A phenylalanine on a strand near the N-terminus marked the binding site on the target, a MoaD/ThiS family protein from Halobacteria. The designs were helical minibinders of 69 residues. All structures and binding outcomes described here were computed, and none was measured.

Target sequence: MHWKLFATLAETAGEREVDVEVEPNATLADALAALFERHPALEAEIVEDGTVRDHINLLRNGEDPFTDGDGLDTRLDEDDELAAFPPVTGG

Starting binder sequence: SLEEYKAGFPPAGNRLVQQIVNQIIDYAELLRIRKNASGSGRRIVERRLRDLARSIRSLTREFERRFLN

The predicted pose of the binder on its target:
């Protein structure tokens, strides 16, 4: 499972792209859990009170799983590319 | 080059250059994602691209104002 991290999320992780292992039939929630095992500091930036924080966007192959899927329960294929975006901060 | 920018400016200037470079890299990657983006996902990517373009322009003007004559 492949994560692309943007802006401050990439800074926190120290890398822009992270490969994580997940079980067959993994969900978006499982891919997030695997990401947080690799980079624990990302959890507070992405999740609050068990939900994805406001203004965080997660995409699956350029699609929004919260509008066009089952949110965190969206099932993933092994070739999927996931992207995580924090709010854009201006200078 | 990135090294050339860093060598020529005070620490605050170097941090600003790094911020601009990082946003340009993000912009390029968002263009790649946009190629296959659809529906609500595409609208998210397009908004992020517009926000980044605005931010890059703003930071570039700030850099010119503070560190170039």
């Amino acid at each position: 499972m492949h994560w692309k991290l943007f802006a401050t999320l990439a800074e926190t992780a120290g890398e822009r792209e992270v490969d994580v292992e997940v079980e067959p039939n993994a969900t978006l929630a499982d891919a997030l859990a695997a990401l947080f095992e690799r980079h624990p500091a990302l959890e507070a930036e992405i999740v609050e009170d068990g939900t994805v924080r406001d203004h965080i966007n997660l995409l699956r192959n350029g699609e929004d799983p919260f509008t066009d899927g089952d949110g965190l329960d969206t099932r993933l294929d092994e070739d999927d590319e996931l992207a995580a975006f924090p709010p854009v901060t201006g200078g | 080059s990135l090294e050339e920018y860093k060598a020529g400016f005070p620490p605050a200037g170097n941090r600003l250059v790094q911020q601009i470079v990082n946003q340009i890299i993000d912009y390029a990657e968002l263009l790649r994602i946009r190629k296959n983006a659809s529906g609500s996902g595409r609208r998210i990517v397009e908004r992020r691209l517009r926000d980044l373009a605005r931010s890059i322009r703003s930071l570039t003007r700030e850099f010119e104002r503070r560190f170039l004559n």

That phenylalanine, target F6, lay against E29, L30 and I33 of the binder's second helix. On the same helix, D26 touched F6, hydrogen-bonded to the backbone of target A7 and formed a salt bridge with target R16, which also met binder N22 and I25. Binder loop residues A37 and S38 rested on target G62, and the third helix ran past target N57, D64, T67, F85 and V88. Each variant was built on and compared with the reference, the best design up to that point. All changes refer to the binder.

D26N/L30P sent computed binding sharply down. No reliable complex was predicted, so only the old contacts offered clues. Asparagine lacked the charge that D26 had paired with target R16, while proline replaced a leucine lying against target F6 and F85 and probably disturbed the second helix. Either change could have been responsible.

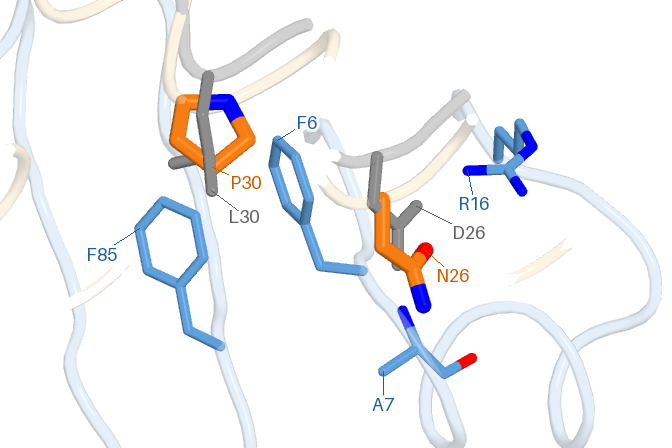
D26N/L30P laid onto the earlier design's pose near target F6, A7, R16 and F85, with old side chains in gray, new ones in orange and target residues in blue. Throughout, dashed lines are the polar contacts of just the one model drawn; the text counts only contacts that most of the models share.

With G41P, computed binding fell steeply, and the binder could not be placed with confidence. G41, early in the third helix, had only grazed target L59, G62, E63 and D64. Having no side chain, it may have let the helix approach that surface more closely than a proline ring would allow.

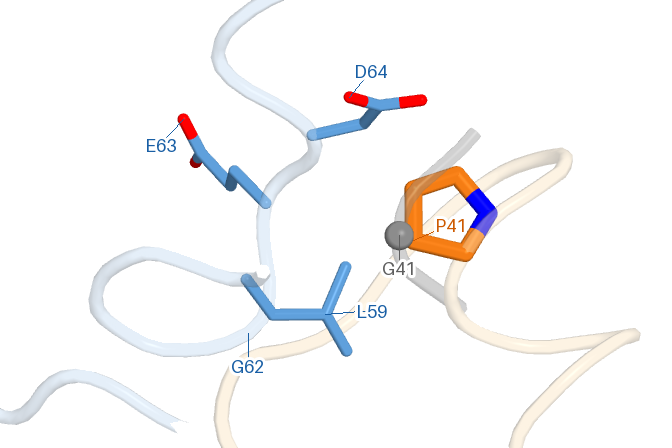
G41P beside target L59, G62, E63 and D64.

E29Y/A37V brought a large drop in computed binding. E29 had touched target F6 and formed a salt bridge with target K4, and A37 had rested on target G62. Both replacements were bulkier and tyrosine carried no charge, but without a dependable model neither could be singled out.

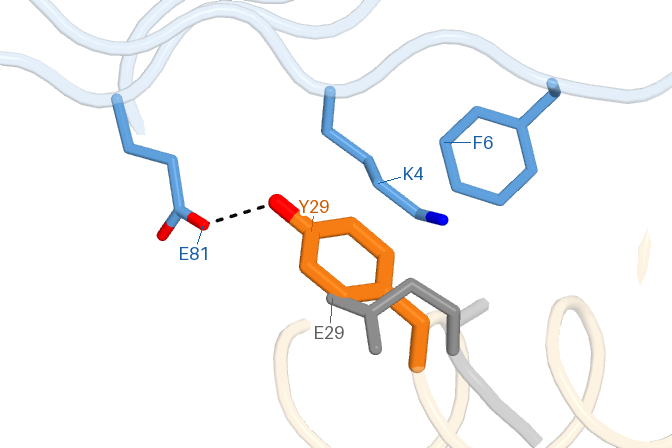
E29Y with target K4, F6 and E81.

Computed binding went far down for N36S/A37N/G41L, which had no well-defined bound position. N36, at the end of the second helix, had made only slight contact with target N61. The other changes enlarged small residues facing target G62, so crowding against that loop was a plausible cause.

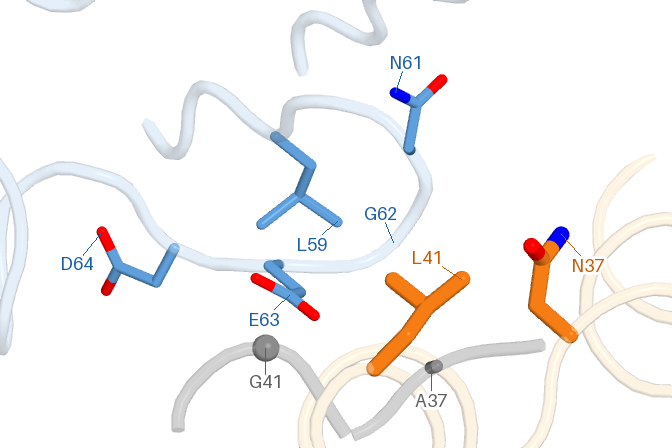
G41L and A37N near target L59, N61, G62, E63 and D64.

For S40A/R48E, computed binding went up, and this variant became the reference. Both positions lay in the third helix. S40 had hydrogen-bonded to target D64; alanine gave up that bond, stayed against target T67 and made a backbone hydrogen bond to target D68. R48 had hydrogen-bonded to target N57 and the backbones of H55 and P86, and had touched F85 and V88, whereas glutamate lay against F85 without those bonds. Binder I44 now reached target F85, and binder L52 reached target V88. Smaller side chains may have let the helix settle onto these hydrophobic residues, although the two changes were not tested separately.

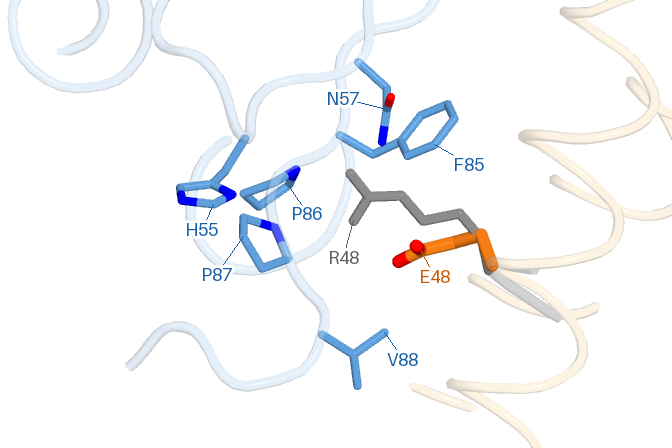
R48E among target H55, N57, F85, P86, P87 and V88.

Q23A/L30W/A40I lowered computed binding considerably. Alanine at 23, in the second helix, lost glutamine's faint contact with target V88. Tryptophan kept the leucine's contacts with target F6 and F85 and added L59, while isoleucine at 40 remained on target T67 without the backbone bond to D68. Binder S38 gained a hydrogen bond to target E63, but binder N22 lost its bond to target R16 and I44 left target N57. The added bulk may have shifted both helices.

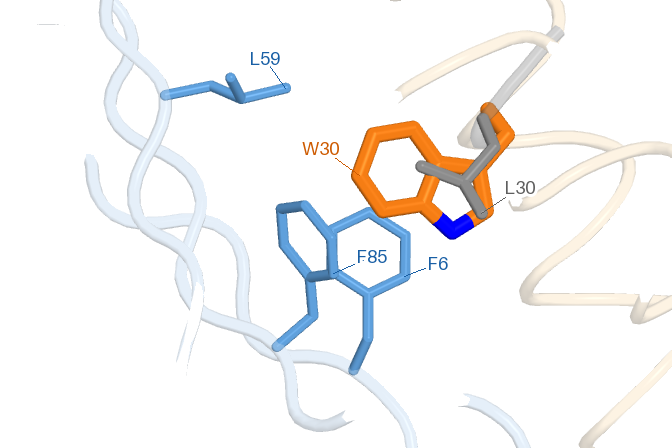
L30W against target F6, L59 and F85.

A37N/G41H took computed binding a long way down. Asparagine hydrogen-bonded to the backbone of target N61 in place of alanine's contact with G62, and histidine merely brushed the target surface around D64. The backbone bond between binder S38 and target G62 disappeared, as did the contacts of binder L30 with target F85 and binder A40 with target T67. A new salt bridge from binder R32 to target E81 and a contact from binder I44 to target L59 did not compensate. The larger side chains appeared to have displaced the binder's loop.

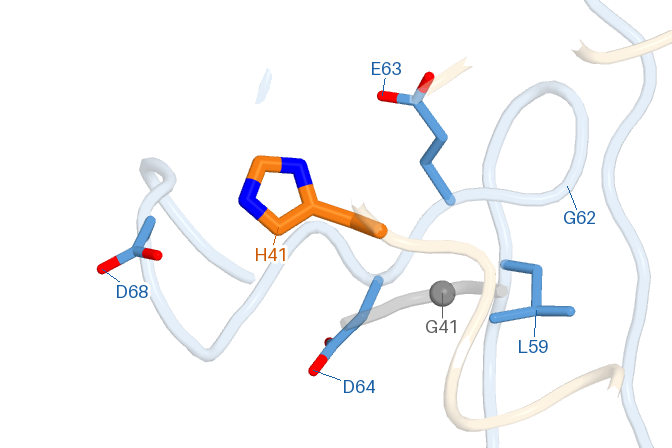
G41H near target L59, G62, E63, D64 and D68.

Under G41N, computed binding dropped heavily and the predicted placement became unreliable. Even a modest polar side chain, introduced alone, was poorly tolerated opposite target G62, E63 and D64. This suggested that the glycine's value lay in the space it left free.

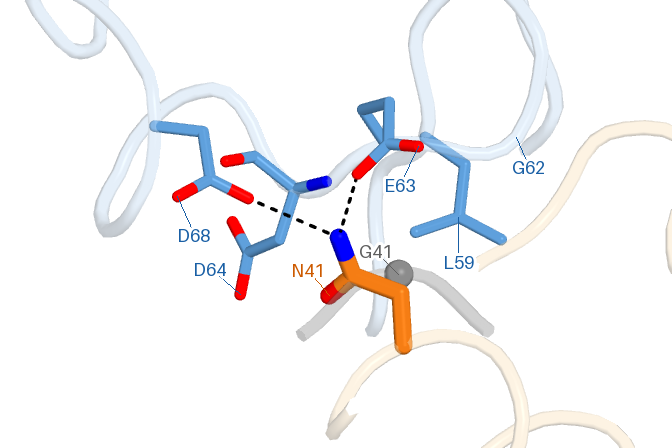
G41N facing target L59, G62, E63, D64 and D68.

A37E/I44F produced a steep decline in computed binding, with no trustworthy complex. I44, in the third helix, had fitted among target N57, D64 and F85, where an aromatic ring may have been too large. Glutamate at 37 would also have brought length and negative charge to target G62, next to the acidic E63 and D64. The two effects could not be separated.

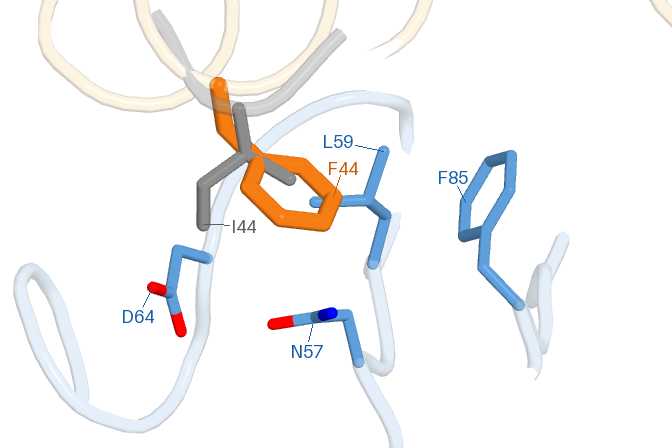
I44F with target N57, L59, D64 and F85.

N36H left computed binding about where it had been, and the reference was retained. Asparagine had skimmed target N61, and histidine skimmed both N61 and G62. Neither engaged the target firmly, consistent with a position at the rim of the interface.

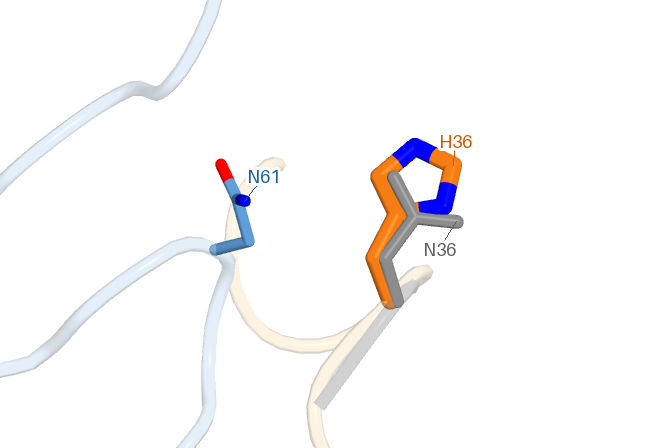
N36H next to target N61.

Computed binding sank markedly with V45F/R47S/D51G, for which the model found no convincing arrangement. In the third helix, V45 had lain just within reach of target L59, R47 had grazed target N57, and D51 had rested on target V88. Phenylalanine could have crowded the interface, and glycine would have removed a contact and loosened the helix, but the cause remained unresolved.

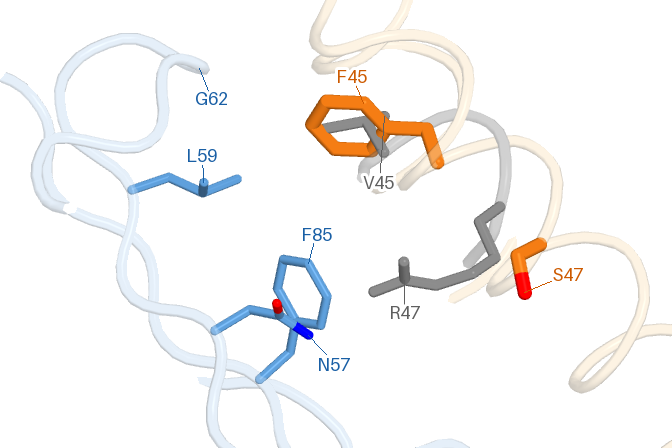
V45F and R47S near target N57, L59, G62 and F85.

G41Q drove computed binding well down and left the binder's position uncertain. Glutamine was longer and more flexible than asparagine, yet fared similarly opposite target G62 and D64. As with proline, leucine and histidine, a lack of room was the simplest inference.

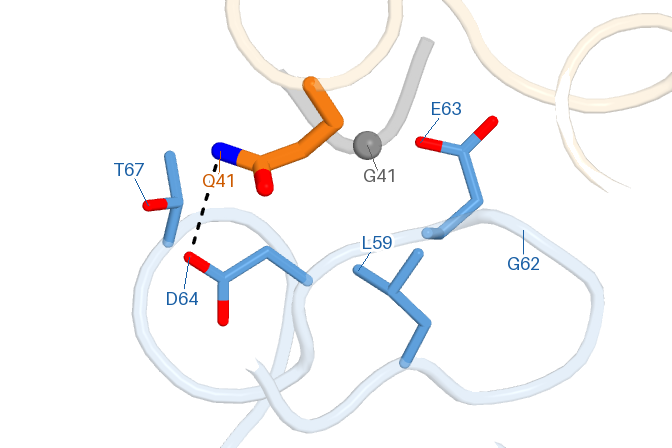
G41Q opposite target L59, G62, E63, D64 and T67.

R47E made little difference to computed binding and was not carried forward. Arginine's marginal contact with target N57 gave way to no persistent contact at all. Tolerance of a full charge reversal implied that this side chain contributed little to the interface.

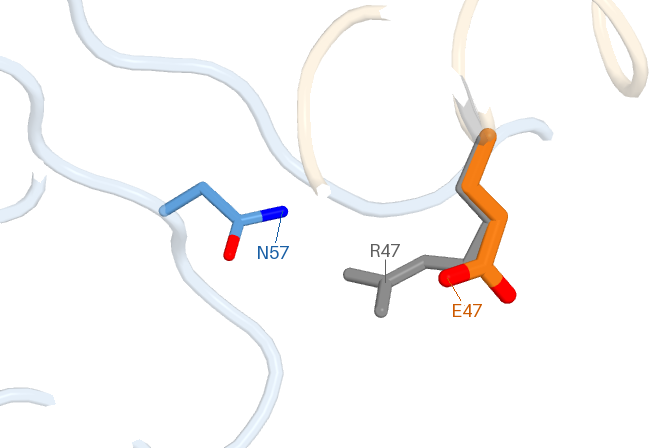
R47E near target N57.

L30F moved computed binding up and supplied the new reference. Phenylalanine met the same target residues as leucine, F6 and F85, but offered a broader, flat surface to their aromatic rings. Binder E48 also gained a hydrogen bond to the backbone of target V88, and binder R32 no longer sat close to the like-charged target K4. Better filling of the aromatic patch was a likely explanation. The earlier tryptophan may have been too large, though its accompanying changes obscured that comparison.

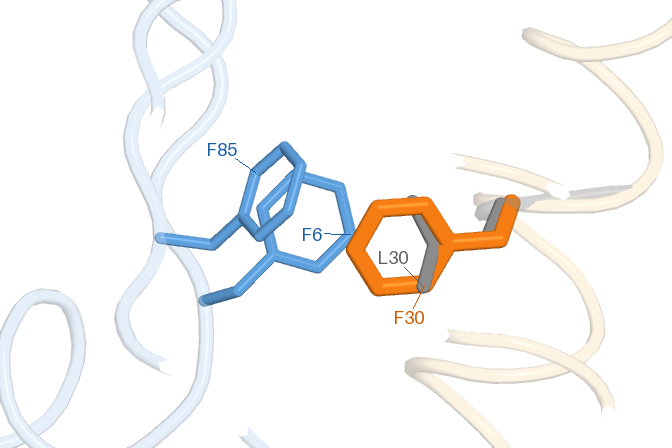
L30F with target F6 and F85.

After I33V, computed binding held roughly level, so isoleucine stayed. I33 had lain against target F6, whereas the shorter valine only lightly touched K4, F6, L59 and G62. Binder F30 gained contact with target V88, and binder L52 and S55 with target T89, while binder A40 lost its bond to target D68. These shifts may have offset one another.

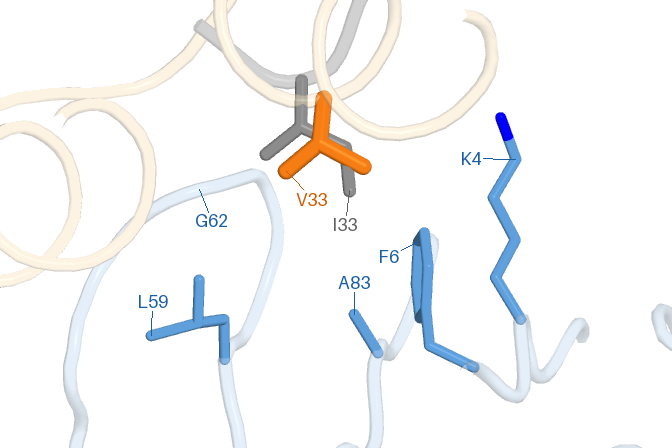
I33V among target K4, F6, L59, G62 and A83.

E29G/N36V/E48Q raised computed binding and replaced the reference. Glycine gave up the salt bridge to target K4 and most of the contact with F6, showing that this bridge was dispensable in the model. Valine settled against target N61, which asparagine had only skimmed. Glutamine kept the contacts with target F85 and V88, and its backbone hydrogen-bond partner became P86 instead of V88. A neutral amide, able to donate to a backbone carbonyl, plausibly suited this largely nonpolar stretch, but no single change could be credited.

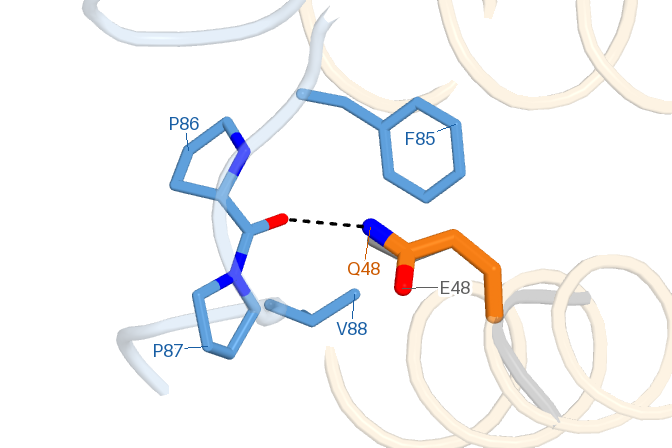
E48Q beside target F85, P86, P87 and V88.

This variant was the best design overall. It differed from the start by E29G/L30F/N36V/S40A/R48Q, and its computed binding was far higher, with a confidently predicted interface.

Final binder sequence: SLEEYKAGFPPAGNRLVQQIVNQIIDYAGFLRIRKVASGAGRRIVERQLRDLARSIRSLTREFERRFLN

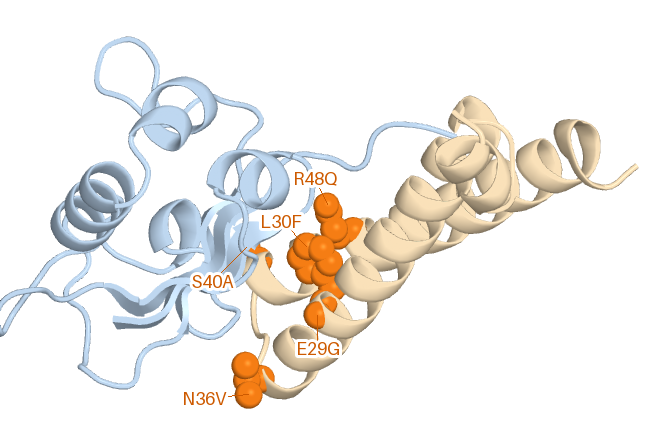
The whole final complex, with the target in pale blue, the binder in pale orange and side chains that differ from the start as orange spheres.

The predictions favored a binder that covered target F6 and F85 with hydrophobic side chains: phenylalanine at 30, the only gain traced to a single change, flanked by isoleucine or valine at 33 and isoleucine at 44. D26, supported by N22 and I25, held target R16 in the best model, though its contribution was never isolated. Toward target P86 and V88, the preferred design used glutamine at 48 in place of the original arginine, with D51 and L52 resting on V88.

Along the target stretch from G62 to D68, the predictions favored small residues: glycine at 41 above all and, on less direct evidence, alanine at 37 and 40, with the S38 backbone bonded to target G62. Positions 36 and 47 were more permissive, and position 29 did not need a charge. The changes to avoid were any of the tested side chains at 41 and, more tentatively, proline at 30 or added bulk at 37, 40, 44 and 45.